# Variants of a minibinder against a putative archaeal pterin-4-alpha-carbinolamine dehydratase

The starting design was an 85-residue minibinder that rested its beta sheet against a putative pterin-4-alpha-carbinolamine dehydratase from Archaea. All structures and binding outcomes described here were computed, and none was measured.

Target sequence: MENASVAEAVRRLASGKCVTCNDAKPFTVAEASERLKDLPGWVLQSGSIQKEFRFKSYLAGLDFADSLGKIAELENHHPDLFIGWRRVKVVLSTHAIRGLSQNDFVMAAKSELEYSKYEDSMRR

Starting binder sequence: GLTFELNIYDVEGVLFVQIQARDYDDDDGTEYTVLAIFKDGEADINFAEDDRQVADQEEKLEILEKLRSEDQLKEVVEKLIKALQ

Folding the sequences together gives this model.
Amino acid sequence: MENASVAEAVRRLASGKCVTCNDAKPFTVAEASERLKDLPGWVLQSGSIQKEFRFKSYLAGLDFADSLGKIAELENHHPDLFIGWRRVKVVLSTHAIRGLSQNDFVMAAKSELEYSKYEDSMRR
Amino acid sequence: GLTFELNIYDVEGVLFVQIQARDYDDDDGTEYTVLAIFKDGEADINFAEDDRQVADQEEKLEILEKLRSEDQLKEVVEKLIKALQ
């Protein structure tokens, strides 16, 4: 059973916009960890957050990566994408501040919404 | 088998514990993510199975029992089990 508040938290976060943050202070581990509570499967790694998404086919992974790339271009905040066999790892950080900003979590939530288009096929 | 990664951060008396494990007994394997924050004798522990938040207490304990089979995780997992109870 999925918790409706968790799904709503992702939608709310994903509705945000990425903004220029060149002067922002990077989130602490505590701040990042608190935000990860709303992002199932995402983990903290050396100043970034990341998640590996799985797909029923290689081409589904490429479609997801392409869609996410277009979202990143519109938001002007770009993840690193690592495409493997039916897997796409999304790695987010804010290079200008050498750490994590709200933008990283906004993009992570947008990645989750985009991935939700593939979730039904993975349950099969 | 089970593969895993354990990350622990101790920052100003707050302990952050992060376990991500994959059980390859299934076709593509099931991924478990456990994120715990220990502060002032209390713990806030979040569980995910693949992309799903796990809310059921019995299911949480099943995940921890599976992780406890790994010797390198045993001490951390026992701390997590104690915190859930």

On the binder's second strand, Phe16 lay against a target helix at Val29, Ala30 and Ser33, while Gln18 and Gln20 hydrogen-bonded to the target backbone at Leu44 and Gly41. Binder Leu35, Ile37, Asp44 and Asn46, on the third and fourth strands, covered target Ser33, Leu36 and Lys37. From the binder's loops, Asp28 and Asp51 formed salt bridges with target Arg86 and Lys51. Each trial was built on and compared with the best design so far, termed the reference.

Trial 1. The change p.Phe16Leu replaced the second-strand aromatic ring that touched target Val29, Ala30 and Ser33. Computed binding went up, and the variant became the reference. Leu16 lay between target Val29 and Leu44, while binder Tyr9 gained a hydrogen bond to the Leu44 backbone and binder Val11 reached Val29. The smaller hydrophobic side chain probably let the neighboring first strand settle against this patch.

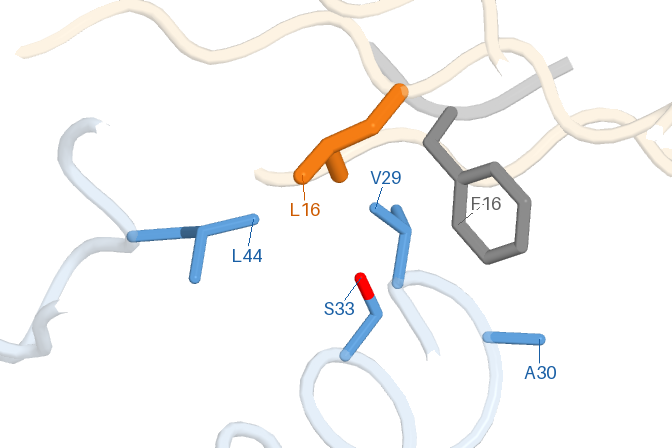
The p.Phe16Leu site, with the old side chain in gray, the new one in orange, and target Val29, Ala30, Ser33 and Leu44 in blue. Each close-up shows one of several predicted models, with close polar atoms joined by dashes; the discussion ignores those that don't recur across predictions.

Trial 2. Binder Gln18, which rested on target Val43 and Leu44 and hydrogen-bonded to the Leu44 backbone, was altered by p.Gln18Phe. This was predicted to be severely damaging and was not kept. The variant could not be placed reliably on the target. A phenyl ring cannot replace an amide's hydrogen bond, and its bulk may also have crowded the target strand.

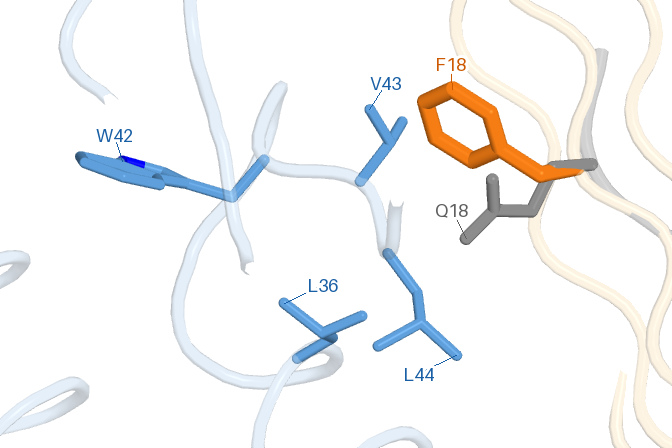
The p.Gln18Phe variant laid onto the earlier pose, with target Leu36, Trp42, Val43 and Leu44.

Trial 3. With p.Asp28Lys, the charge was reversed at a loop residue that only grazed target Arg54 and Arg86 in this reference. Computed binding was essentially unchanged, and the reference stood. Lys28 hydrogen-bonded to Arg54 through its backbone, an interaction that needs no particular side chain.

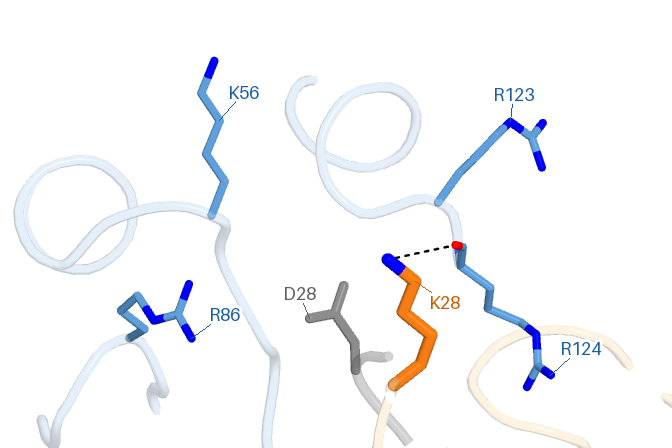
The p.Asp28Lys change beside target Lys56, Arg86, Arg123 and Arg124.

Trial 4. At the same position, p.Asp28Glu lengthened the acid that skimmed target Arg54 and Arg86. The change was predicted to be tolerated, with no gain, and Asp28 stayed. Glu28 also made a backbone hydrogen bond to Arg54, and binder Asp44 came against target Lys37. The similar results for opposite charges suggested that charge at position 28 mattered little in this pose.

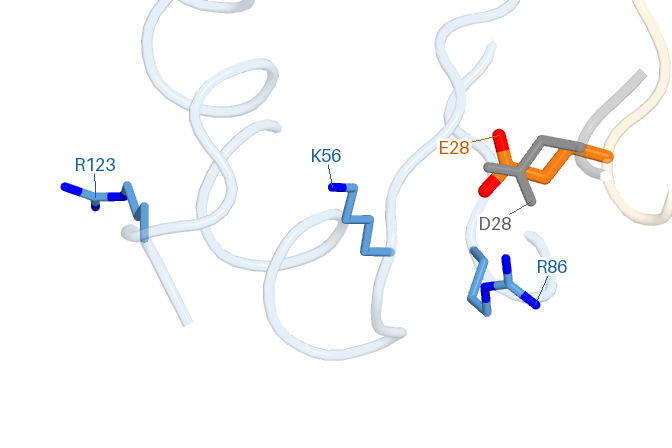
The p.Asp28Glu change beside target Lys56, Arg86 and Arg123.

Trial 5. The change p.Glu12Asp shortened a loop residue in marginal contact with target Thr28. Computed binding held level, and the variant was set aside. Asp12 had no persistent partner. Elsewhere, binder Arg22 gained a salt bridge to target Glu52, but binder Glu31 also approached that acid, so attraction and repulsion may have offset each other.

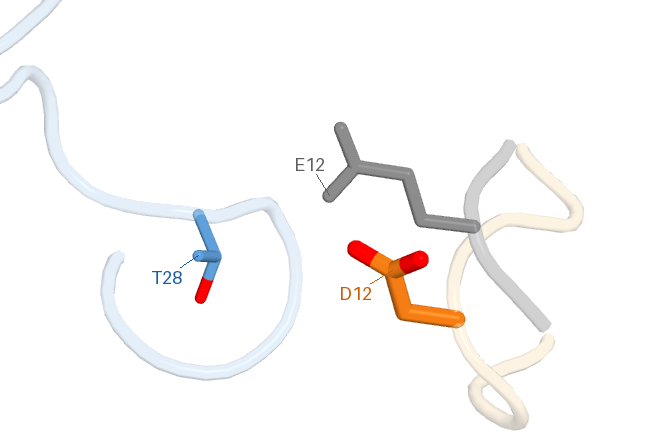
The p.Glu12Asp site with target Thr28.

Trial 6. Two second-strand changes were combined in p.Val14Glu/p.Arg22Met. Val14 had touched target Ala30, and Arg22 had leaned on target Arg54 despite their shared positive charge. The variant was expected to be a weaker binder and was dropped. No dependable pose emerged. Placing a carboxylate at a small nonpolar contact may have been costly, but the effects of the two changes could not be separated.

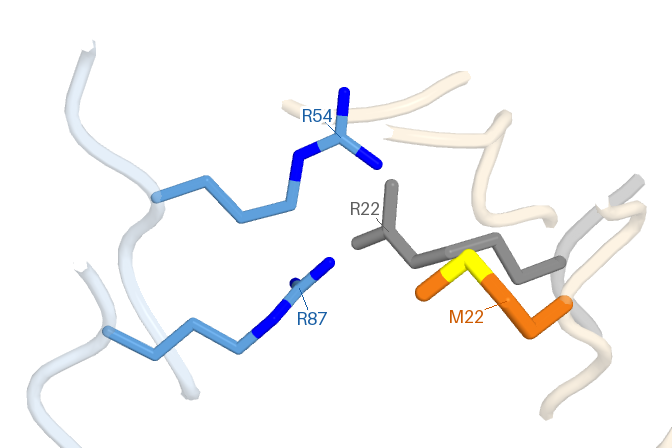
The p.Arg22Met change with target Arg54 and Arg87.

Trial 7. On the first strand, p.Tyr9Val removed a tyrosine that lay against target Leu44 and hydrogen-bonded to the backbone of Leu44 and Ser46. Computed binding went down, so Tyr9 was retained. Val9 touched target Val29 instead, and binder Ala55 met target Glu2. This particular reference may have depended on the tyrosine's hydrogen bonds, or the beta-branched valine may have fitted poorly.

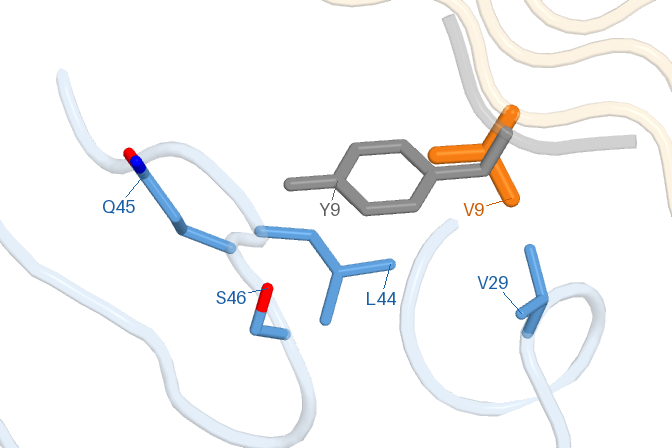
The p.Tyr9Val site among target Val29, Leu44, Gln45 and Ser46.

Trial 8. The change p.Leu35Trp enlarged a third-strand residue that sat against target Leu36. It was computed to be unfavorable and was not adopted. Trp35 spanned target Leu36 and Lys37, but binder Leu16 moved from target Leu44 to Ser33, and binder Val11 lost target Val29. The bulky indole seemed to gain its contact at the expense of neighboring hydrophobic packing.

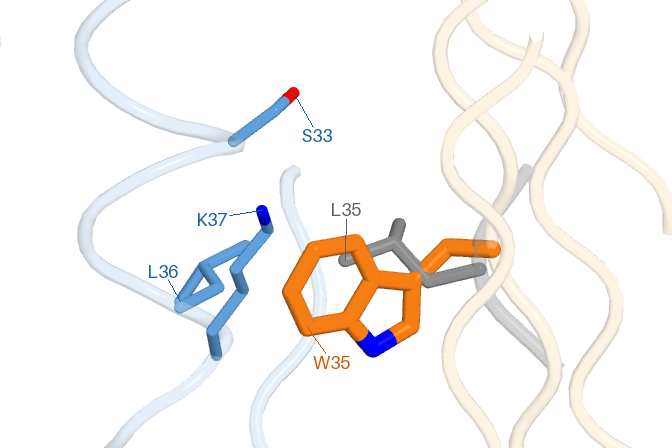
The p.Leu35Trp site with target Ser33, Leu36 and Lys37.

Trial 9. Second-strand Gln20, which hydrogen-bonded to the backbone of target Gly41, was shortened by p.Gln20Ser. Computed binding went down sharply, and the reference was kept. The model gave no trustworthy placement for the variant. Although serine is also polar, it was probably too short to bridge the gap to the target.

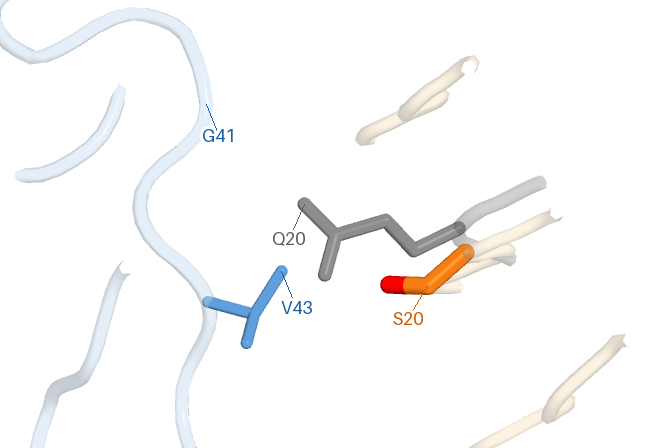
The p.Gln20Ser change near target Gly41 and Val43.

Trial 10. The change p.Asp51Gly removed a loop carboxylate that paired with target Lys51 and also lay near target Glu112 and Glu119. It was predicted to be highly advantageous, and the variant became the reference. The pose shifted, with Gly51 hydrogen-bonding to target Lys51 through its backbone. Binder Arg22 moved away from target Arg54 to pair with Glu52 and rest on Arg87, which also bonded to the backbone of binder Gly29. Binder Leu16 lost target Val29, and binder Gln20 lost its bond to target Gly41. Relief of charge repulsion, perhaps helped by glycine's flexibility, was a likely source of the gain.

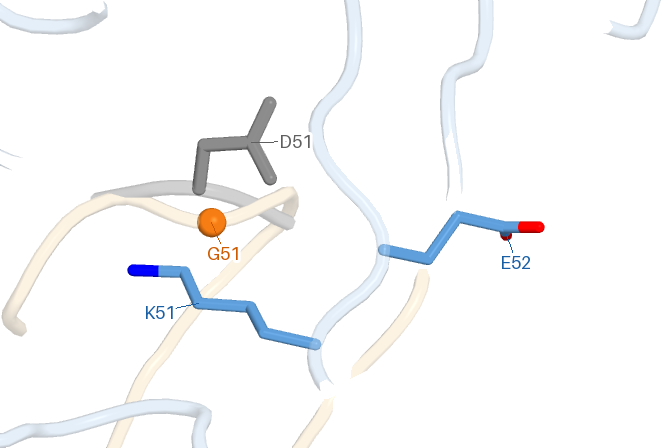
The p.Asp51Gly site with target Lys51 and Glu52, the old binder laid onto the new pose.

Trial 11. Two acids on the third and fourth strands became aromatic in p.Glu31Phe/p.Asp44Phe. Glu31 had formed a salt bridge with target Arg87 while lying near target Glu52, and Asp44 had both touched and paired with target Lys37. The combination was computed to be favorable and was carried forward as the reference. Phe31 lay against Glu52 and Phe44 against Lys37. Binder Glu5 and Gln20 gained hydrogen bonds to target Gln45, and binder Lys60 paired with target Glu2, whereas binder Thr33 and Asn46 gave up contacts. The rings may have suited the aliphatic stems of the charged target residues, though neither change could be credited alone.

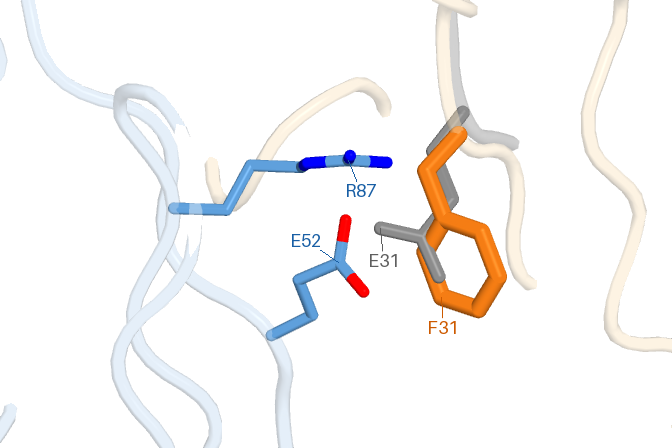
The p.Glu31Phe change with target Glu52 and Arg87.

Trial 12. The pair p.Phe47Gln/p.Ala55Glu altered a fourth-strand residue that brushed target Pro40 and a loop residue just within reach of target Glu2 and Asn3. Computed binding stayed about the same, and neither change was kept. Gln47 remained marginal, while Glu55 touched Glu2 and Asn3 and bonded to the Asn3 backbone. Any benefit may have been cancelled by repulsion from Glu2, which also lost its salt bridge to binder Lys60.

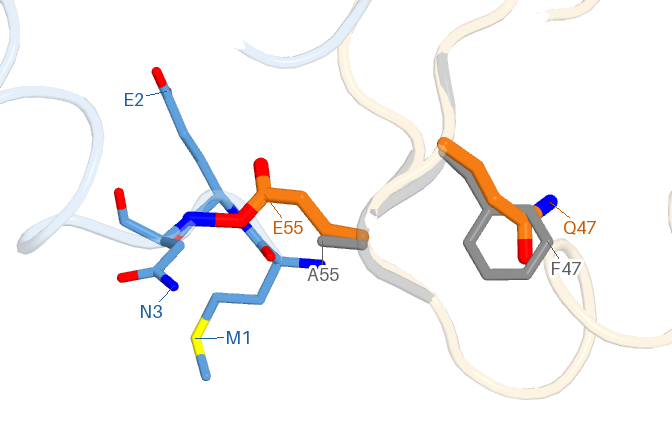
The p.Phe47Gln/p.Ala55Glu changes with target Met1, Glu2 and Asn3.

Trial 13. The change p.Glu12Asp recurred in a reference where Glu12 touched and hydrogen-bonded to target Thr28 and also bonded to the Ala30 backbone. It was again predicted to be tolerated without improvement, and Glu12 remained. Asp12 held none of these contacts steadily, suggesting that the loop's hydrogen bonds added little, perhaps because water could replace them.

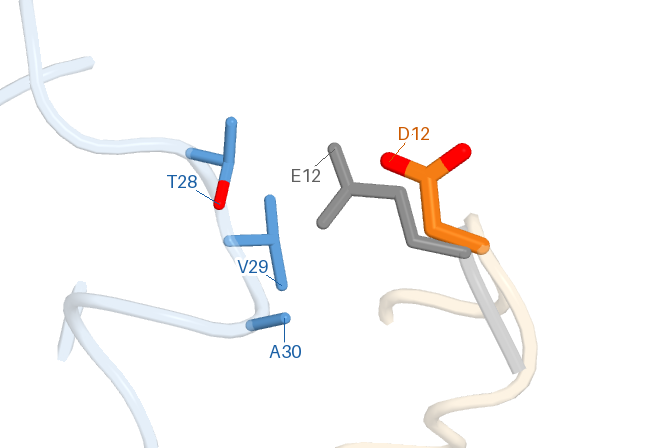
The p.Glu12Asp site with target Thr28, Val29 and Ala30.

Trial 14. In p.Ile37Asn/p.Ala55Asn, amides replaced a third-strand isoleucine lying on target Ser33 and Lys37 and the loop alanine near target Glu2 and Asn3. The pair was computed to be neutral and was not retained. Asn37 hydrogen-bonded to Ser33 and still touched Lys37, while Asn55 bonded to Asn3. The new bonds may have balanced reduced hydrophobic contact and the loss of the salt bridge from binder Lys60 to Glu2.

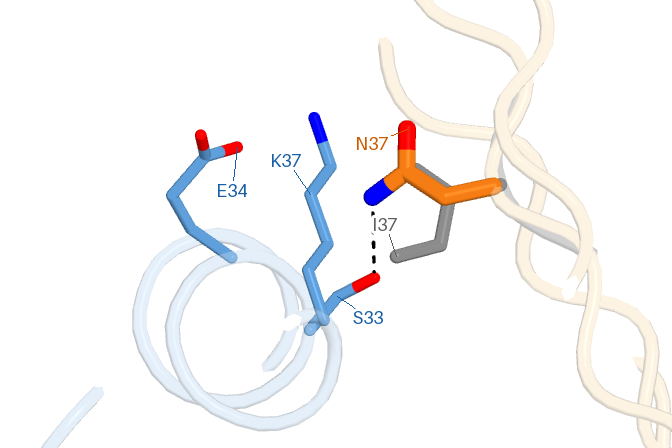
The p.Ile37Asn change beside target Ser33, Glu34 and Lys37.

Trial 15. The change p.Tyr9Ala truncated the tyrosine, which now contacted target Val29 and Leu44 and bonded to the Leu44 backbone. Computed binding hardly moved, leaving the reference in place. Ala9 made only faint contact with Val29. The contacts did not explain why alanine was tolerated when valine had not been, although the interface as altered in trials 10 and 11 may have relied less on this position.

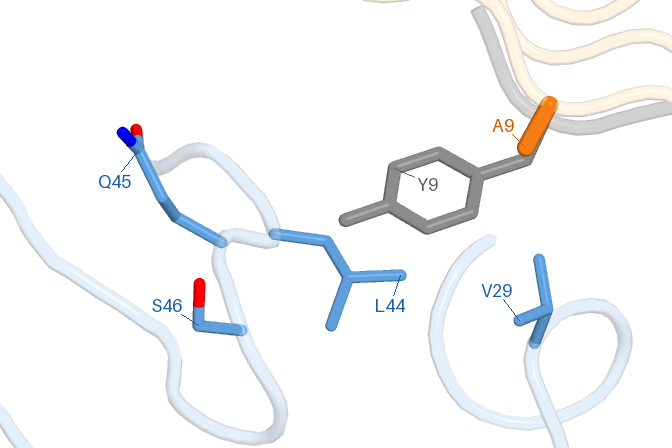
The p.Tyr9Ala site among target Val29, Leu44, Gln45 and Ser46.

Trial 16. A loop acid that formed a salt bridge with target Arg54 was replaced in p.Asp27Trp. The variant was expected to bind about as well as the reference and was not taken further. Trp27 found no lasting contact. The salt bridge was apparently dispensable, as ion pairs on flexible loops often are.

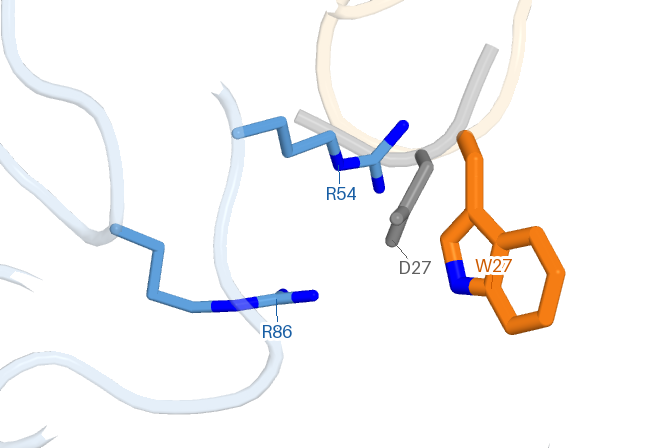
The p.Asp27Trp change near target Arg54 and Arg86.

Trial 17. With p.Phe31Asp, an acid returned to the position where the ring lay against target Glu52. No clear difference in binding was predicted, and Phe31 stayed. Like the original glutamate, Asp31 paired with target Arg87 while sitting near Glu52, and binder Glu5 and Gln20 lost their bonds to target Gln45. The ring thus seemed unnecessary, which pointed indirectly to Phe44 for the gain in trial 11, although p.Asp44Phe was never tested alone.

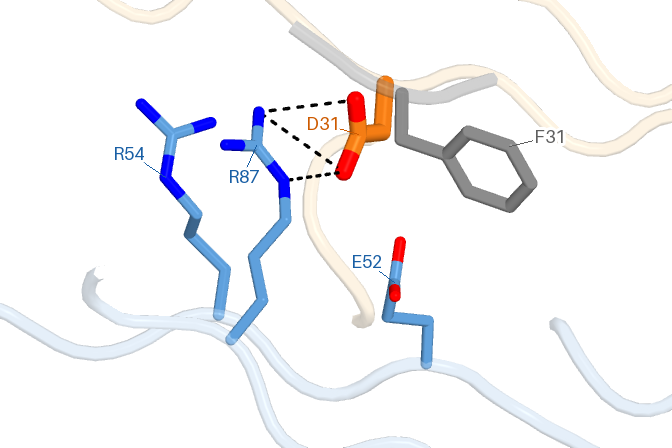
The p.Phe31Asp site with target Glu52, Arg54 and Arg87.

Trial 18. The change p.Gln53Asn shortened a loop amide that rested on target Val6 and Pro40. Computed binding was similar, so the reference was unchanged. Asn53 kept Pro40 and exchanged the Val6 contact for a hydrogen bond to target Asn3, while binder Asn46 regained bonds to the backbone of target Leu36 and Lys37. The trade appeared to be roughly even.

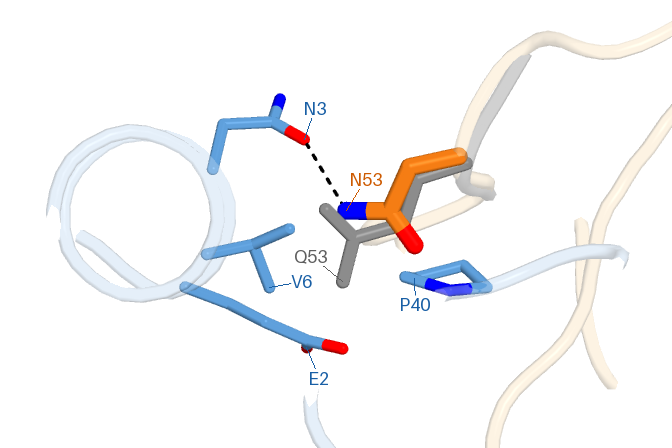
The p.Gln53Asn change with target Glu2, Asn3, Val6 and Pro40.

Trial 19. On the first strand, p.Glu5Ile removed an acid that hydrogen-bonded to target Gln45. This was predicted to be tolerated but brought no advantage, and it was not kept. Ile5 did not engage the target consistently, while binder Thr33 met target Gly41 and binder Asn46 bonded to the backbone of target Leu36. As in trial 17, the bond to Gln45 seemed to contribute little.

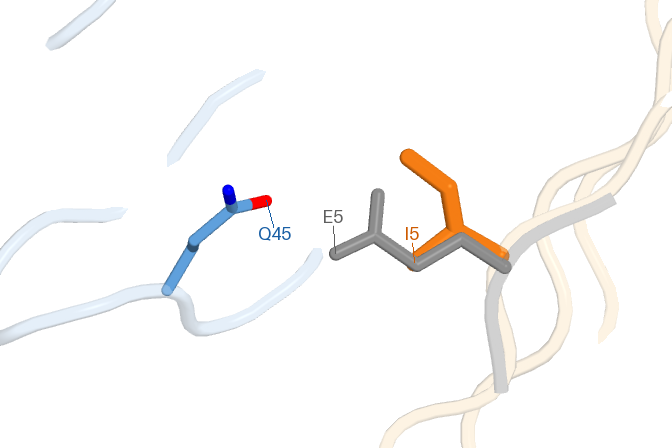
The p.Glu5Ile site with target Gln45.

The best design overall was the reference established in trial 11, which carried p.Phe16Leu/p.Glu31Phe/p.Asp44Phe/p.Asp51Gly. It was expected to be a much stronger binder than the starting design, and its interface was modelled with confidence.

Final binder sequence: GLTFELNIYDVEGVLLVQIQARDYDDDDGTFYTVLAIFKDGEAFINFAEDGRQVADQEEKLEILEKLRSEDQLKEVVEKLIKALQ

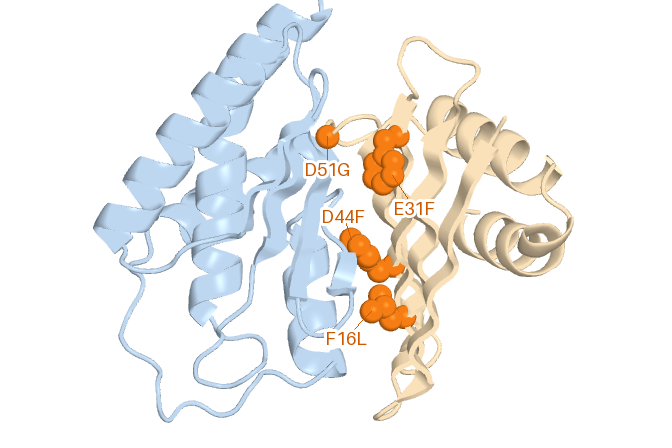
The whole final complex, with the target in pale blue, the binder in pale orange, and side chains that differ from the start as orange spheres.

For this target, the predictions favored an interface centered on the binder's second strand. Glutamines at binder positions 18 and 20 offered both reach and hydrogen bonding along target residues 41 to 45, and an aromatic ring at 18 or a short side chain at 20 caused the largest computed losses. Beside them, leucine was preferred to the aromatic residue compared at each of positions 16 and 35, facing target Leu44 and Leu36. At binder position 51, glycine was strongly favored over an acid that lay near target Glu112 and Glu119. Phenylalanines at binder positions 31 and 44 were favorable together, with the ring against target Lys37 the likelier contributor.

The predictions also argued against p.Val14Glu/p.Arg22Met as a pair and, at least in the earlier pose, against valine at position 9. Binder positions 5, 12, 27, 28, 31 and 53 accepted the replacements tried, as did 37, 47 and 55 in paired changes. Computed binding therefore appeared to depend less on peripheral hydrogen bonds and salt bridges than on keeping the central glutamines, sizing the adjacent hydrophobic residues to fit, and holding negative charge away from the target's Glu112 and Glu119.